# A minibinder against a halobacterial lipoyl-binding domain-containing protein

The target is a lipoyl-binding domain-containing protein from Halobacteria.

Target sequence: MSDEIVAVESETVWPADSDDVEEAIVSSWFVREGTAVTEGDPIAEIQIEKVSLDVPAPATGEIHELLVDEQGEFERGDTLARISTDQ

Starting binder sequence: SRRVEEFAERFERKAEEILAKYAGGGPEAEEEAGEEHAALLREHARFLQENPGLSAEDAEFLRALRRRYVKRILDLLDRLR

The predicted pose of the binder on its target:
């Protein structure tokens, strides 16, 4: 049995109709490093252009790292956070 | 709108209960508060998803309400360590 890290990938939440937009910001984090999460839980709000979106947890586990600061800018394809699943 | 106002009132009531548990409730209340916090965020997300016709003003009002609540939660969690 090995520990696993699941990345919260910005690519997976990027809207299909926003292909021309390459940058976004984290409007708000709803969690801290160490917070327990269940798959599907909203963990952040991001803003892409004028559209706000919620970011769901991709897996059940514990927040290992938050990689973008609140109000921080990121690019499509960046990892936003890492979740430890402790399998 | 009335739906938005009613949801906001319920959201605020639940938020204050959760904050109170973190502020003074001890380990069992804190565990309950954590579960309730996640559930409240899911309720908020579901409300926006189920009401896609909300005006931009109403949607932003609800998002700002959530952002203010989350800031209070995180500030409290900083103090509990």
């Amino acid at each position: 049995m090995s520990d696993e890290i699941v990345a919260v990938e910005s690519e997976t939440v990027w809207p299909a109709d926003s292909d021309d937009v390459e940058e976004a910001i984290v409007s708000s984090w709803f969690v801290r490093e160490g917070t327990a999460v269940t798959e599907g839980d909203p963990i952040a709000e991001i803003q892409i252009e004028k559209v706000s979106l919620d970011v769901p947890a991709p897996a059940t586990g514990e927040i290992h790292e938050l990689l973008v600061d609140e109000q921080g800018e990121f690019e499509r394809g960046d990892t936003l956070a890492r979740i430890s699943t402790d399998q | 709108s009335r739906r938005v106002e009613e949801f906001a009132e319920r959201f605020e009531r639940k938020a204050e209960e959760i904050l109170a548990k973190y502020a003074g409730g001890g380990p069992e209340a804190e565990e309950e508060a954590g579960e309730e916090h996640a559930a409240l965020l899911r309720e908020h997300a579901r409300f926006l998803q189920e009401n896609p016709g909300l005006s931009a003003e109403d949607a932003e009002f609800l998002r700002a309400l959530r952002r203010r609540y989350v800031k209070r939660i995180l500030d409290l969690l900083d103090r509990l360590r």

All structures and changes in binding described here are computed predictions, not measurements.

## Round 1: R63N

In helix 3 of the starting binder, R63 lies against target E45 and S52 and forms salt bridges with E45 and D54. Replacing it with asparagine reduces predicted binding, so the starting design remains the baseline, the best so far and the parent of the next variant. N63 only grazes target E45. A short, neutral amide probably lacks the reach and charge to engage this acidic patch.

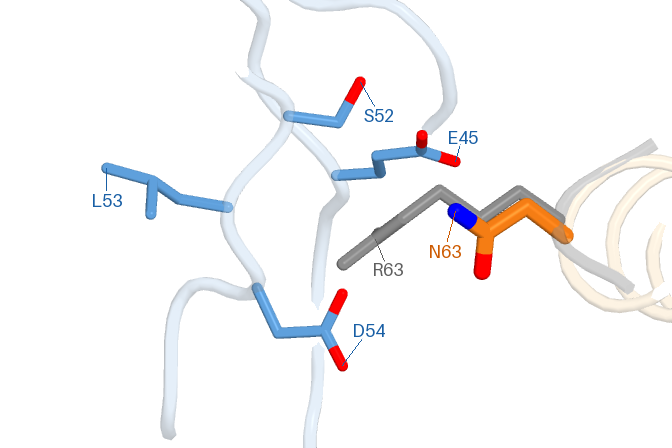
R63N near target E45, S52 and D54, with the old side chain in gray, the new one in orange and target residues in blue. Only one of the repeated predictions is pictured each time, with dashes for its possible hydrogen bonds; the description keeps to bonds found in a majority of the models.

## Round 2: V70K

The binder's V70, also in helix 3, rests on the ring of target F30. The lysine variant ranks lower. K70 still touches F30, and it adds a hydrogen bond to target S28 and a salt bridge to target E70. These gains may not repay the cost of stripping water from a charged group and restraining a flexible chain where compact valine sat.

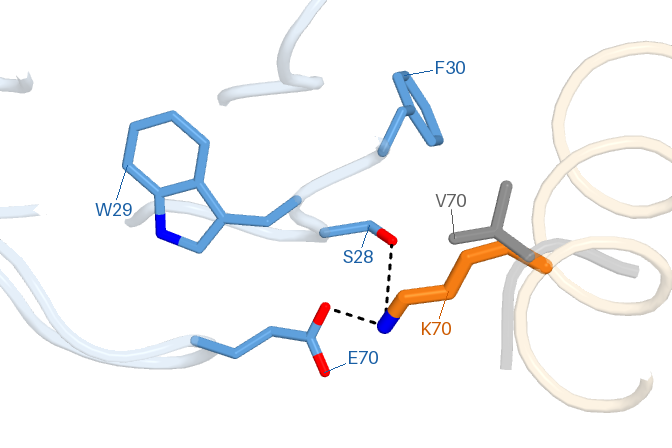
V70K with target S28, W29, F30 and E70.

## Round 3: R42H, R63M and R66Y

Binder R42, in helix 2, pairs with target D41. In helix 3, R63 and R66 form salt bridges with target E45 and D54, and R66 also leans on F30. Replacing all three arginines greatly reduces predicted binding, and the variant cannot be placed reliably on the target. Loss of charge complementarity is a likely cause, though the share of each substitution is unknown.

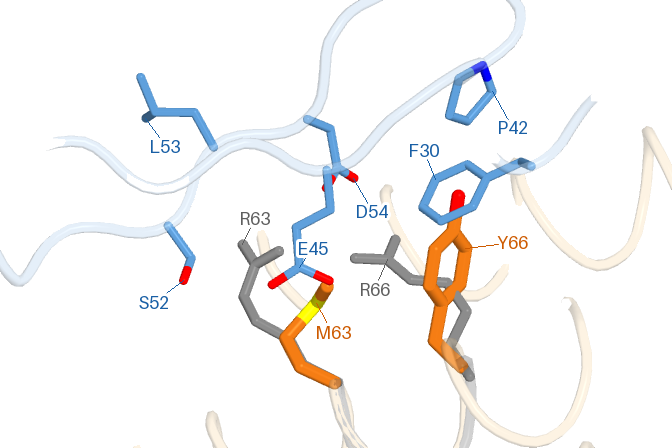
R63M and R66Y laid onto the baseline pose, near target F30, E45, S52 and D54.

## Round 4: A39E

Binder A39 sits in helix 2 and has no lasting contact with the target. With glutamate here, predicted binding is essentially unchanged, and the baseline keeps alanine. The new side chain finds no partner either, which probably explains why the added charge is tolerated.

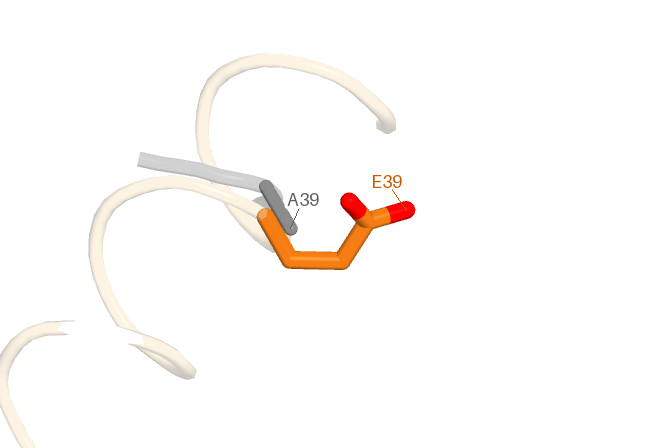
A39E, with no target residue close enough to be drawn.

## Round 5: E35R, A38F and A56E

None of the binder residues replaced here, E35 and A38 in helix 2 and A56 in helix 3, touches the target consistently. The predicted effect is positive, and all three substitutions enter the baseline.

F38 settles against target V31, T35 and D41, while R35 and E56 remain unengaged. Nearby, binder R42 gains a hydrogen bond to the backbone of target E39 and a contact with G40. The phenyl ring is a plausible contributor, since it covers partly nonpolar surface beyond alanine's reach, but this round does not separate it from the other changes.

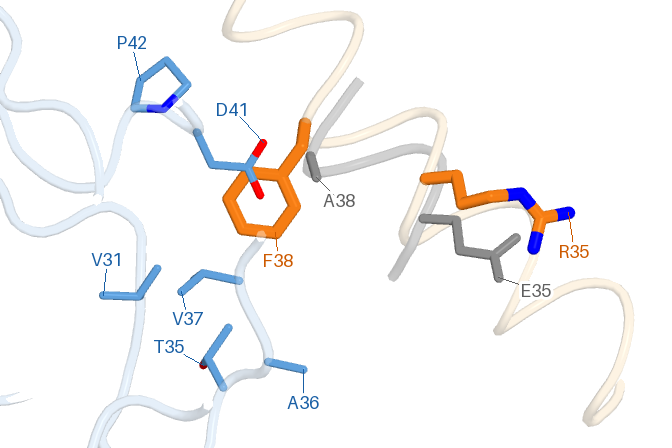
A38F and E35R, with target V31, T35, V37 and D41.

## Round 6: R66E, D78E and R81L

Binder R66 touches target F30 and pairs with E45 and D54. Farther along helix 3, D78 forms a salt bridge with target R32, and the binder's terminal R81 brushes target E33. Together the substitutions reduce predicted binding.

E78 preserves the bridge, and L81 just reaches R32. E66 stays on F30 but brings a negative charge close to D54. Turning attraction into repulsion there is the likeliest explanation, although it is not tested alone.

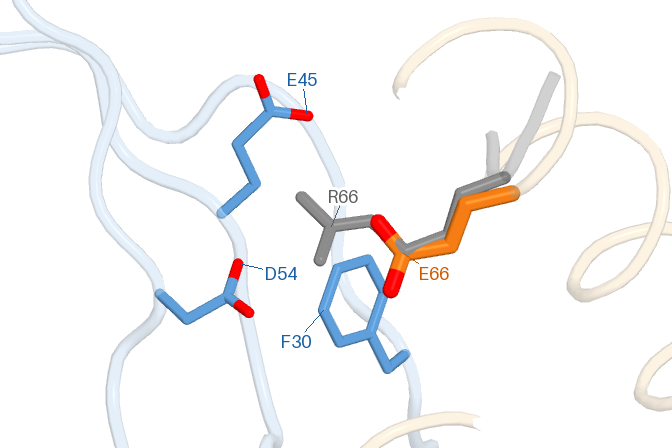
R66E beside target F30, E45 and D54.

## Round 7: G25A

G25 lies in a binder loop, with no persistent target contact. The alanine variant ranks higher and becomes the baseline.

A25 does not engage the target either, but contacts appear elsewhere: binder H37 hydrogen-bonds to the backbone of target F30, binder F38 reaches target V37, and binder D75 pairs with target R32. Binder R42 loses its contact with target G40. Alanine restricts the backbone more than glycine does and may help position the helices, but no direct contact explains the gain.

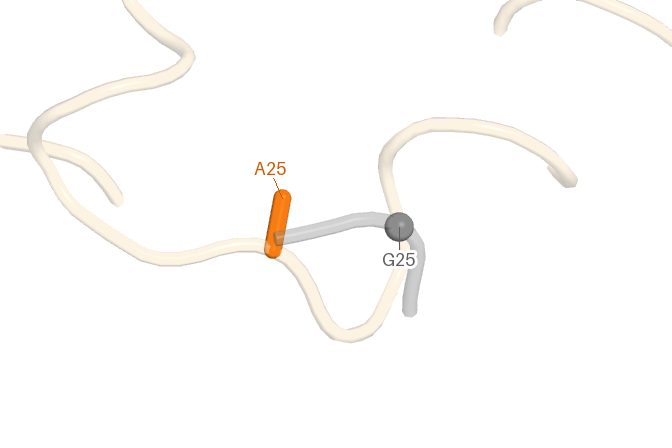
G25A, with the old binder laid onto the new pose and no target residue near enough to be drawn.

## Round 8: R66Y

This substitution exchanges binder R66, which lies on target F30 and bridges to E45 and D54, for a neutral aromatic residue. The predicted effect is negative.

Y66 makes only a glancing contact with E45. Binder H44 picks up contacts with target F30 and E45, but these apparently do not compensate. Since the change is made alone, it points to the value of arginine here, probably for combining a chain that can lie along the ring with a positive tip that meets the carboxylates.

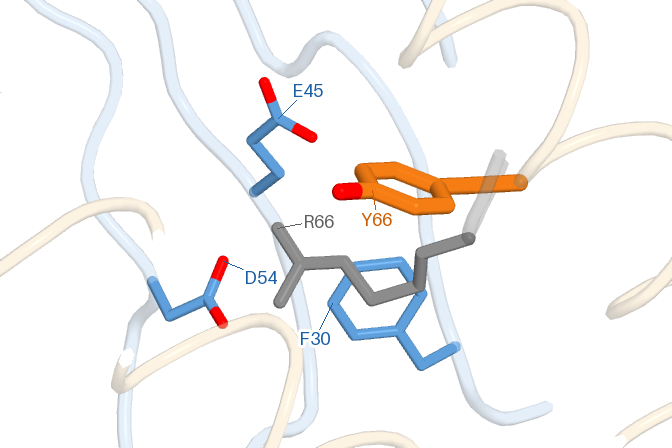
R66Y with target F30, E45 and D54.

## Round 9: L41Y, L74F and D78L

In helix 2, binder L41 contacts target F30 and P42. In helix 3, L74 spans target F30, V31 and R32, while D78 lies against R32 and pairs with its charge. The triple variant ranks far lower.

Y41 retains F30 but loses P42, and F74 no longer meets F30. L78 touches R32 without a salt bridge, and the bridge from binder D75 and the hydrogen bond from binder H37 also disappear. Poorer fit of the rings and lost charge pairing could each contribute.

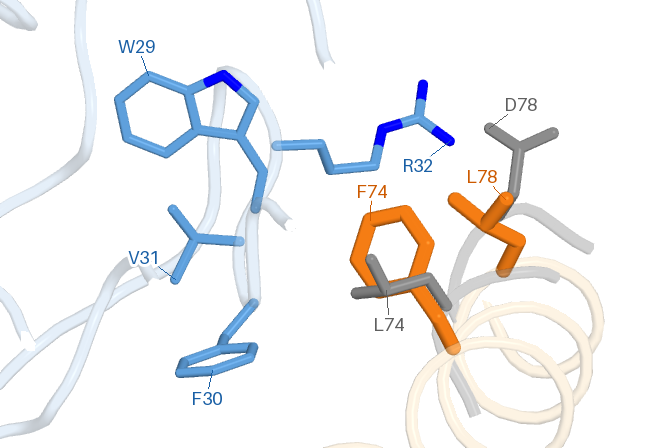
L74F and D78L near target F30, V31 and R32.

## Round 10: F38D, R66H and L74R

Binder F38 covers target V31, T35, V37 and D41. Binder R66 engages target F30, E45 and D54, and binder L74 lies along target F30 to R32. Predicted binding falls sharply with these substitutions, and no dependable model of the complex emerges.

The baseline geometry suggests several possible penalties. D38 would face the like charge of target D41, R74 would approach target R32, and a mostly neutral H66 would pair poorly with the acidic patch.

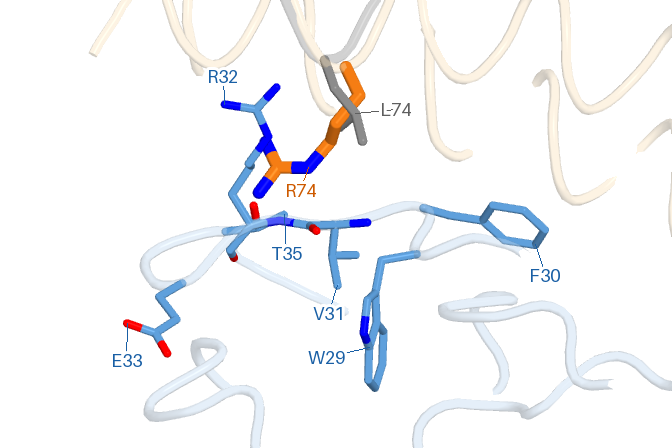
L74R laid onto the baseline pose, with target F30, V31, R32 and E33.

## Round 11: R42V, R66M and K71I

Binder R42 holds target D41 and the backbone of E39, binder R66 pairs with target E45 and D54, and K71 in helix 3 skims target E70. Making all three nonpolar has a strongly negative predicted effect. The binding arrangement becomes too uncertain for contacts to be assigned. As in round 3, removing several positive charges seems poorly tolerated by this acidic surface.

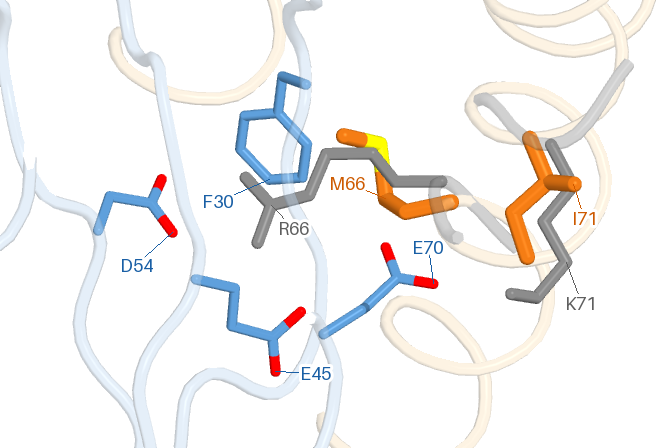
R66M and K71I laid onto the baseline pose, near target F30, E45, D54 and E70.

## Round 12: R66E, R67E and L74V

Along helix 3, binder R66 bridges to target E45 and D54, its neighbor R67 touches target S28 and pairs with E45, and binder L74 covers target F30 to R32. The variant ranks below the baseline.

E66 now sits near target E45 and D54, and E67 near target E70, all of them negative. V74 keeps F30 and R32 but misses V31. Repulsion probably combines with thinner packing to produce the loss.

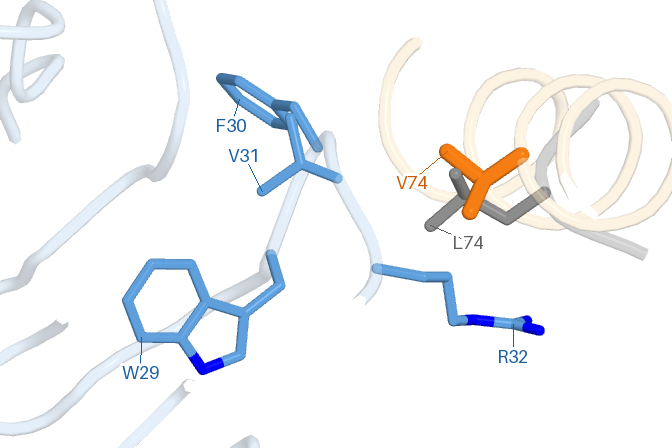
L74V beside target W29, F30, V31 and R32.

## Round 13: H37Y

Binder H37, in helix 2, forms a hydrogen bond with the backbone of target F30. Tyrosine improves predicted binding and is carried forward.

Y37 retains the hydrogen bond and also packs against F30. Elsewhere, binder R42 gains contact with target P42, and binder R81 with target G34. The larger ring likely helps by burying more surface without giving up the polar interaction.

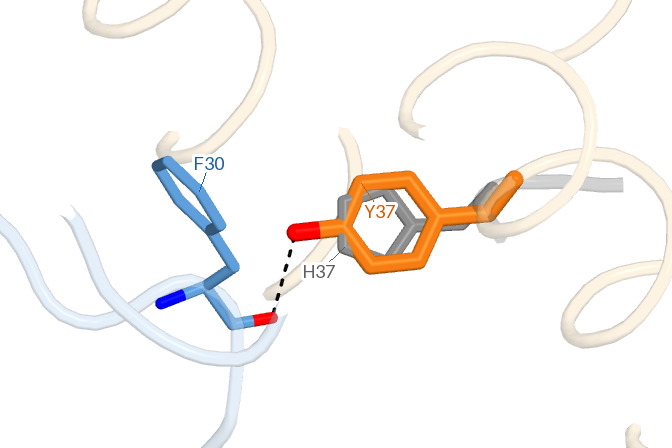
H37Y next to target F30.

## Round 14: F38Y

This substitution adds a hydroxyl to binder F38, whose ring sits on target V31, T35, V37 and D41. Predicted binding is greatly reduced.

Y38 keeps V31 and D41 but loses T35 and V37, and binder L41 and R42 both come away from target P42. The site appears too snug or too nonpolar at its base for the hydroxyl, which may displace the ring and its neighbors. Adjacent binder positions thus respond very differently to tyrosine.

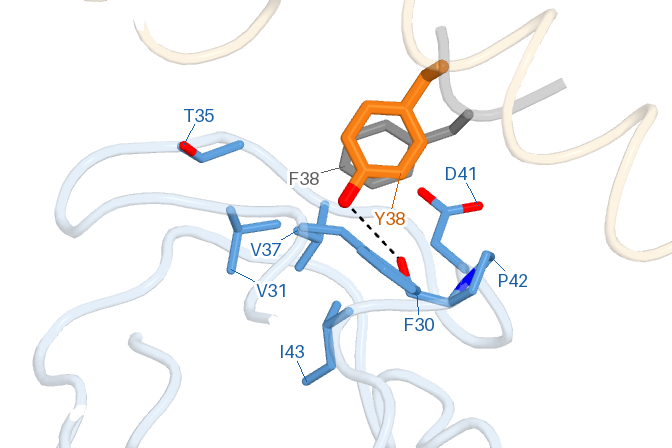
F38Y among target V31, T35, V37, D41 and P42.

## Round 15: L41V, R67W and L74V

Binder L41 and L74 flank target F30, with the former also reaching P42 and the latter V31 and R32. Binder R67 contacts target S28 and E45. The combined predicted effect is negative.

V41 retains its partners, but V74 barely reaches R32. W67 gives up the salt bridge to E45 for faint contacts with target S27, S28 and Q71. The losses at binder positions 67 and 74 are plausible causes, though neither is isolated.

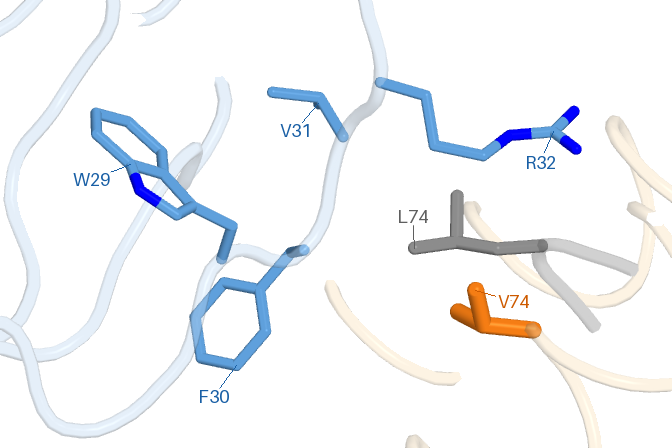
L74V with target F30, V31 and R32.

## Round 16: A45L

Binder A45, in helix 2, is just within reach of target P42 and D54. The leucine variant ranks about level with the baseline and is not adopted. L45 does rest against D54, but a hydrocarbon chain probably gains little from covering a charged residue.

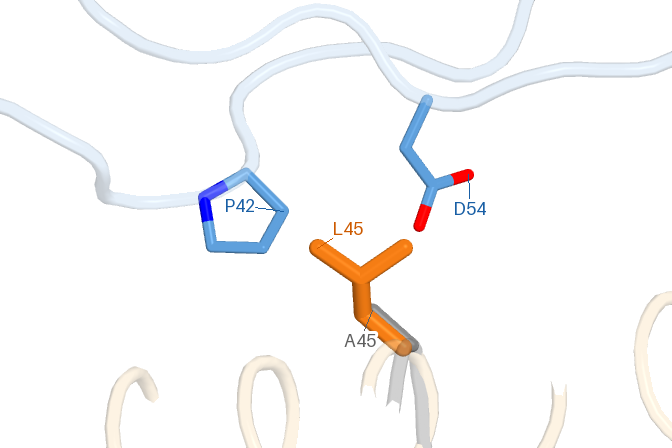
A45L near target P42 and D54.

## Round 17: Y37V, E60A and V70A

Binder Y37 and V70 both contact target F30, and Y37 also bonds to its backbone. E60, in helix 3, lies near the like charge of target E45. Shortening all three side chains reduces predicted binding by a wide margin.

V37 and A60 have no stable target contacts, while A70 still touches F30. Any relief from repulsion seems outweighed by the loss of tyrosine's interactions, perhaps together with a smaller nonpolar surface at binder position 70.

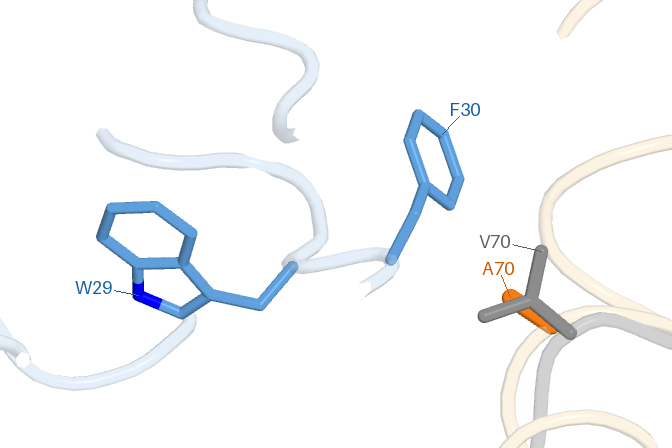
V70A beside target W29 and F30.

## Round 18: F38R

Arginine replaces the binder ring that covers target V31, T35, V37 and D41. This design ranks lower.

R38 forms a salt bridge with D41 and a hydrogen bond to the backbone of target A36, but the ring's packing is gone, and binder L74 loses target V31. Even on an acidic target, this patch appears to reward nonpolar fit more than an extra charge pair.

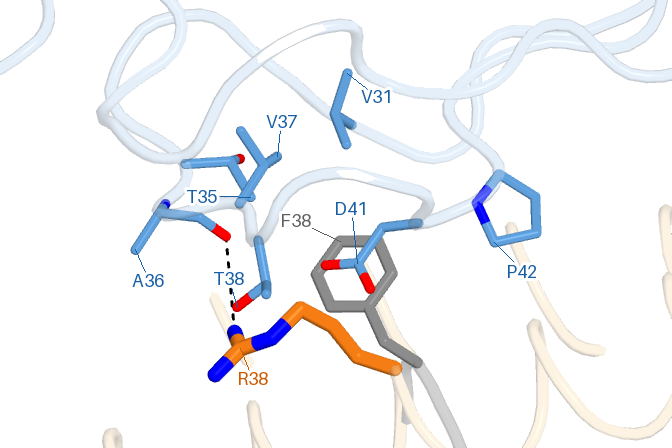
F38R with target V31, T35, A36, V37 and D41.

## Round 19: Y37H, F38A and D78E

Binder Y37, on target F30, and F38, on the patch around target V31, revert to their starting identities. Binder D78, paired with target R32, is lengthened to glutamate. Predicted binding is reduced.

H37 keeps the backbone hydrogen bond and E78 the salt bridge, but H37 does not pack against F30, and A38 scarcely touches target D41. With those polar links intact, lost aromatic packing is the likely cause, in keeping with rounds 5 and 13.

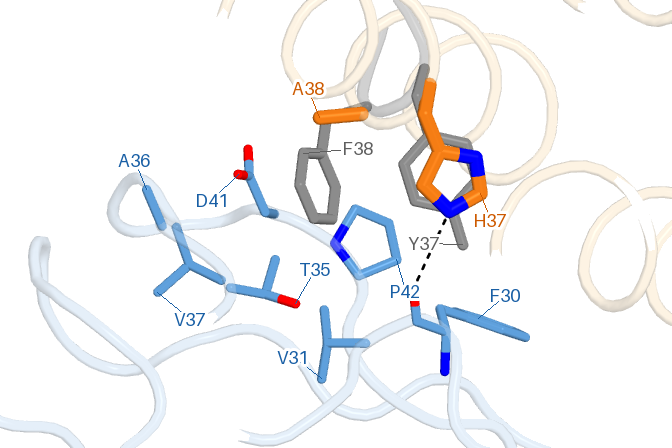
F38A and Y37H near target F30, V31, T35, V37 and D41.

## The final design and what the target favors

The best design is the baseline from round 13, carrying G25A, E35R, H37Y, A38F and A56E. It ranks far above the starting design, and its interface is predicted with confidence.

Final binder sequence: SRRVEEFAERFERKAEEILAKYAGAGPEAEEEAGREYFALLREHARFLQENPGLSEEDAEFLRALRRRYVKRILDLLDRLR

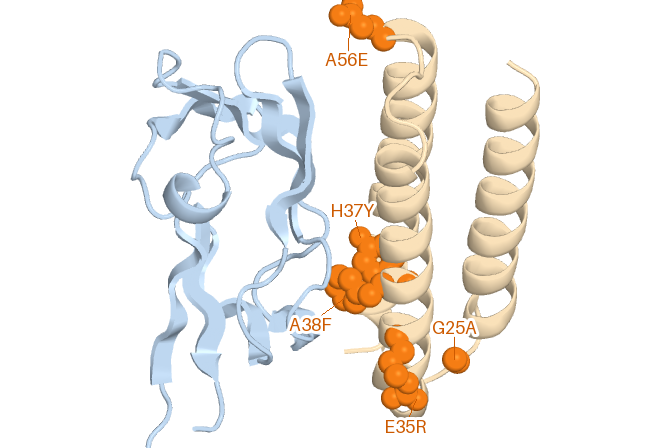
The whole final complex, with the target in pale blue, the binder in pale orange and side chains that differ from the start as orange spheres.

The predictions favor a closely fitted nonpolar center around target F30 and V31. Binder position 37 does best with tyrosine, which supplies both packing and a backbone hydrogen bond, and position 38 with phenylalanine, which covers target V31, T35 and V37. Binder L41, V70 and L74 complete the enclosure of F30 with aliphatic side chains. Away from the interface, alanine is preferred to glycine at binder position 25.

Around that center, the predictions favor locally matched charges. Binder R42 meets target D41, while R66 and R67 serve the acidic patch of target E45 and D54. Arginine is also preferred to asparagine at binder position 63, although in the final model it lies against target E45 and S52 without a salt bridge. Near target R32 the preference reverses, and the binder's acidic D75 and D78 are the partners.

The changes to avoid, by these predictions, are a hydroxyl or charge at binder position 38, lysine at 70 and loss of arginine at 63 or 66. Combinations that resize the leucines, remove several positive charges or point carboxylates at the acidic patch are also disfavored.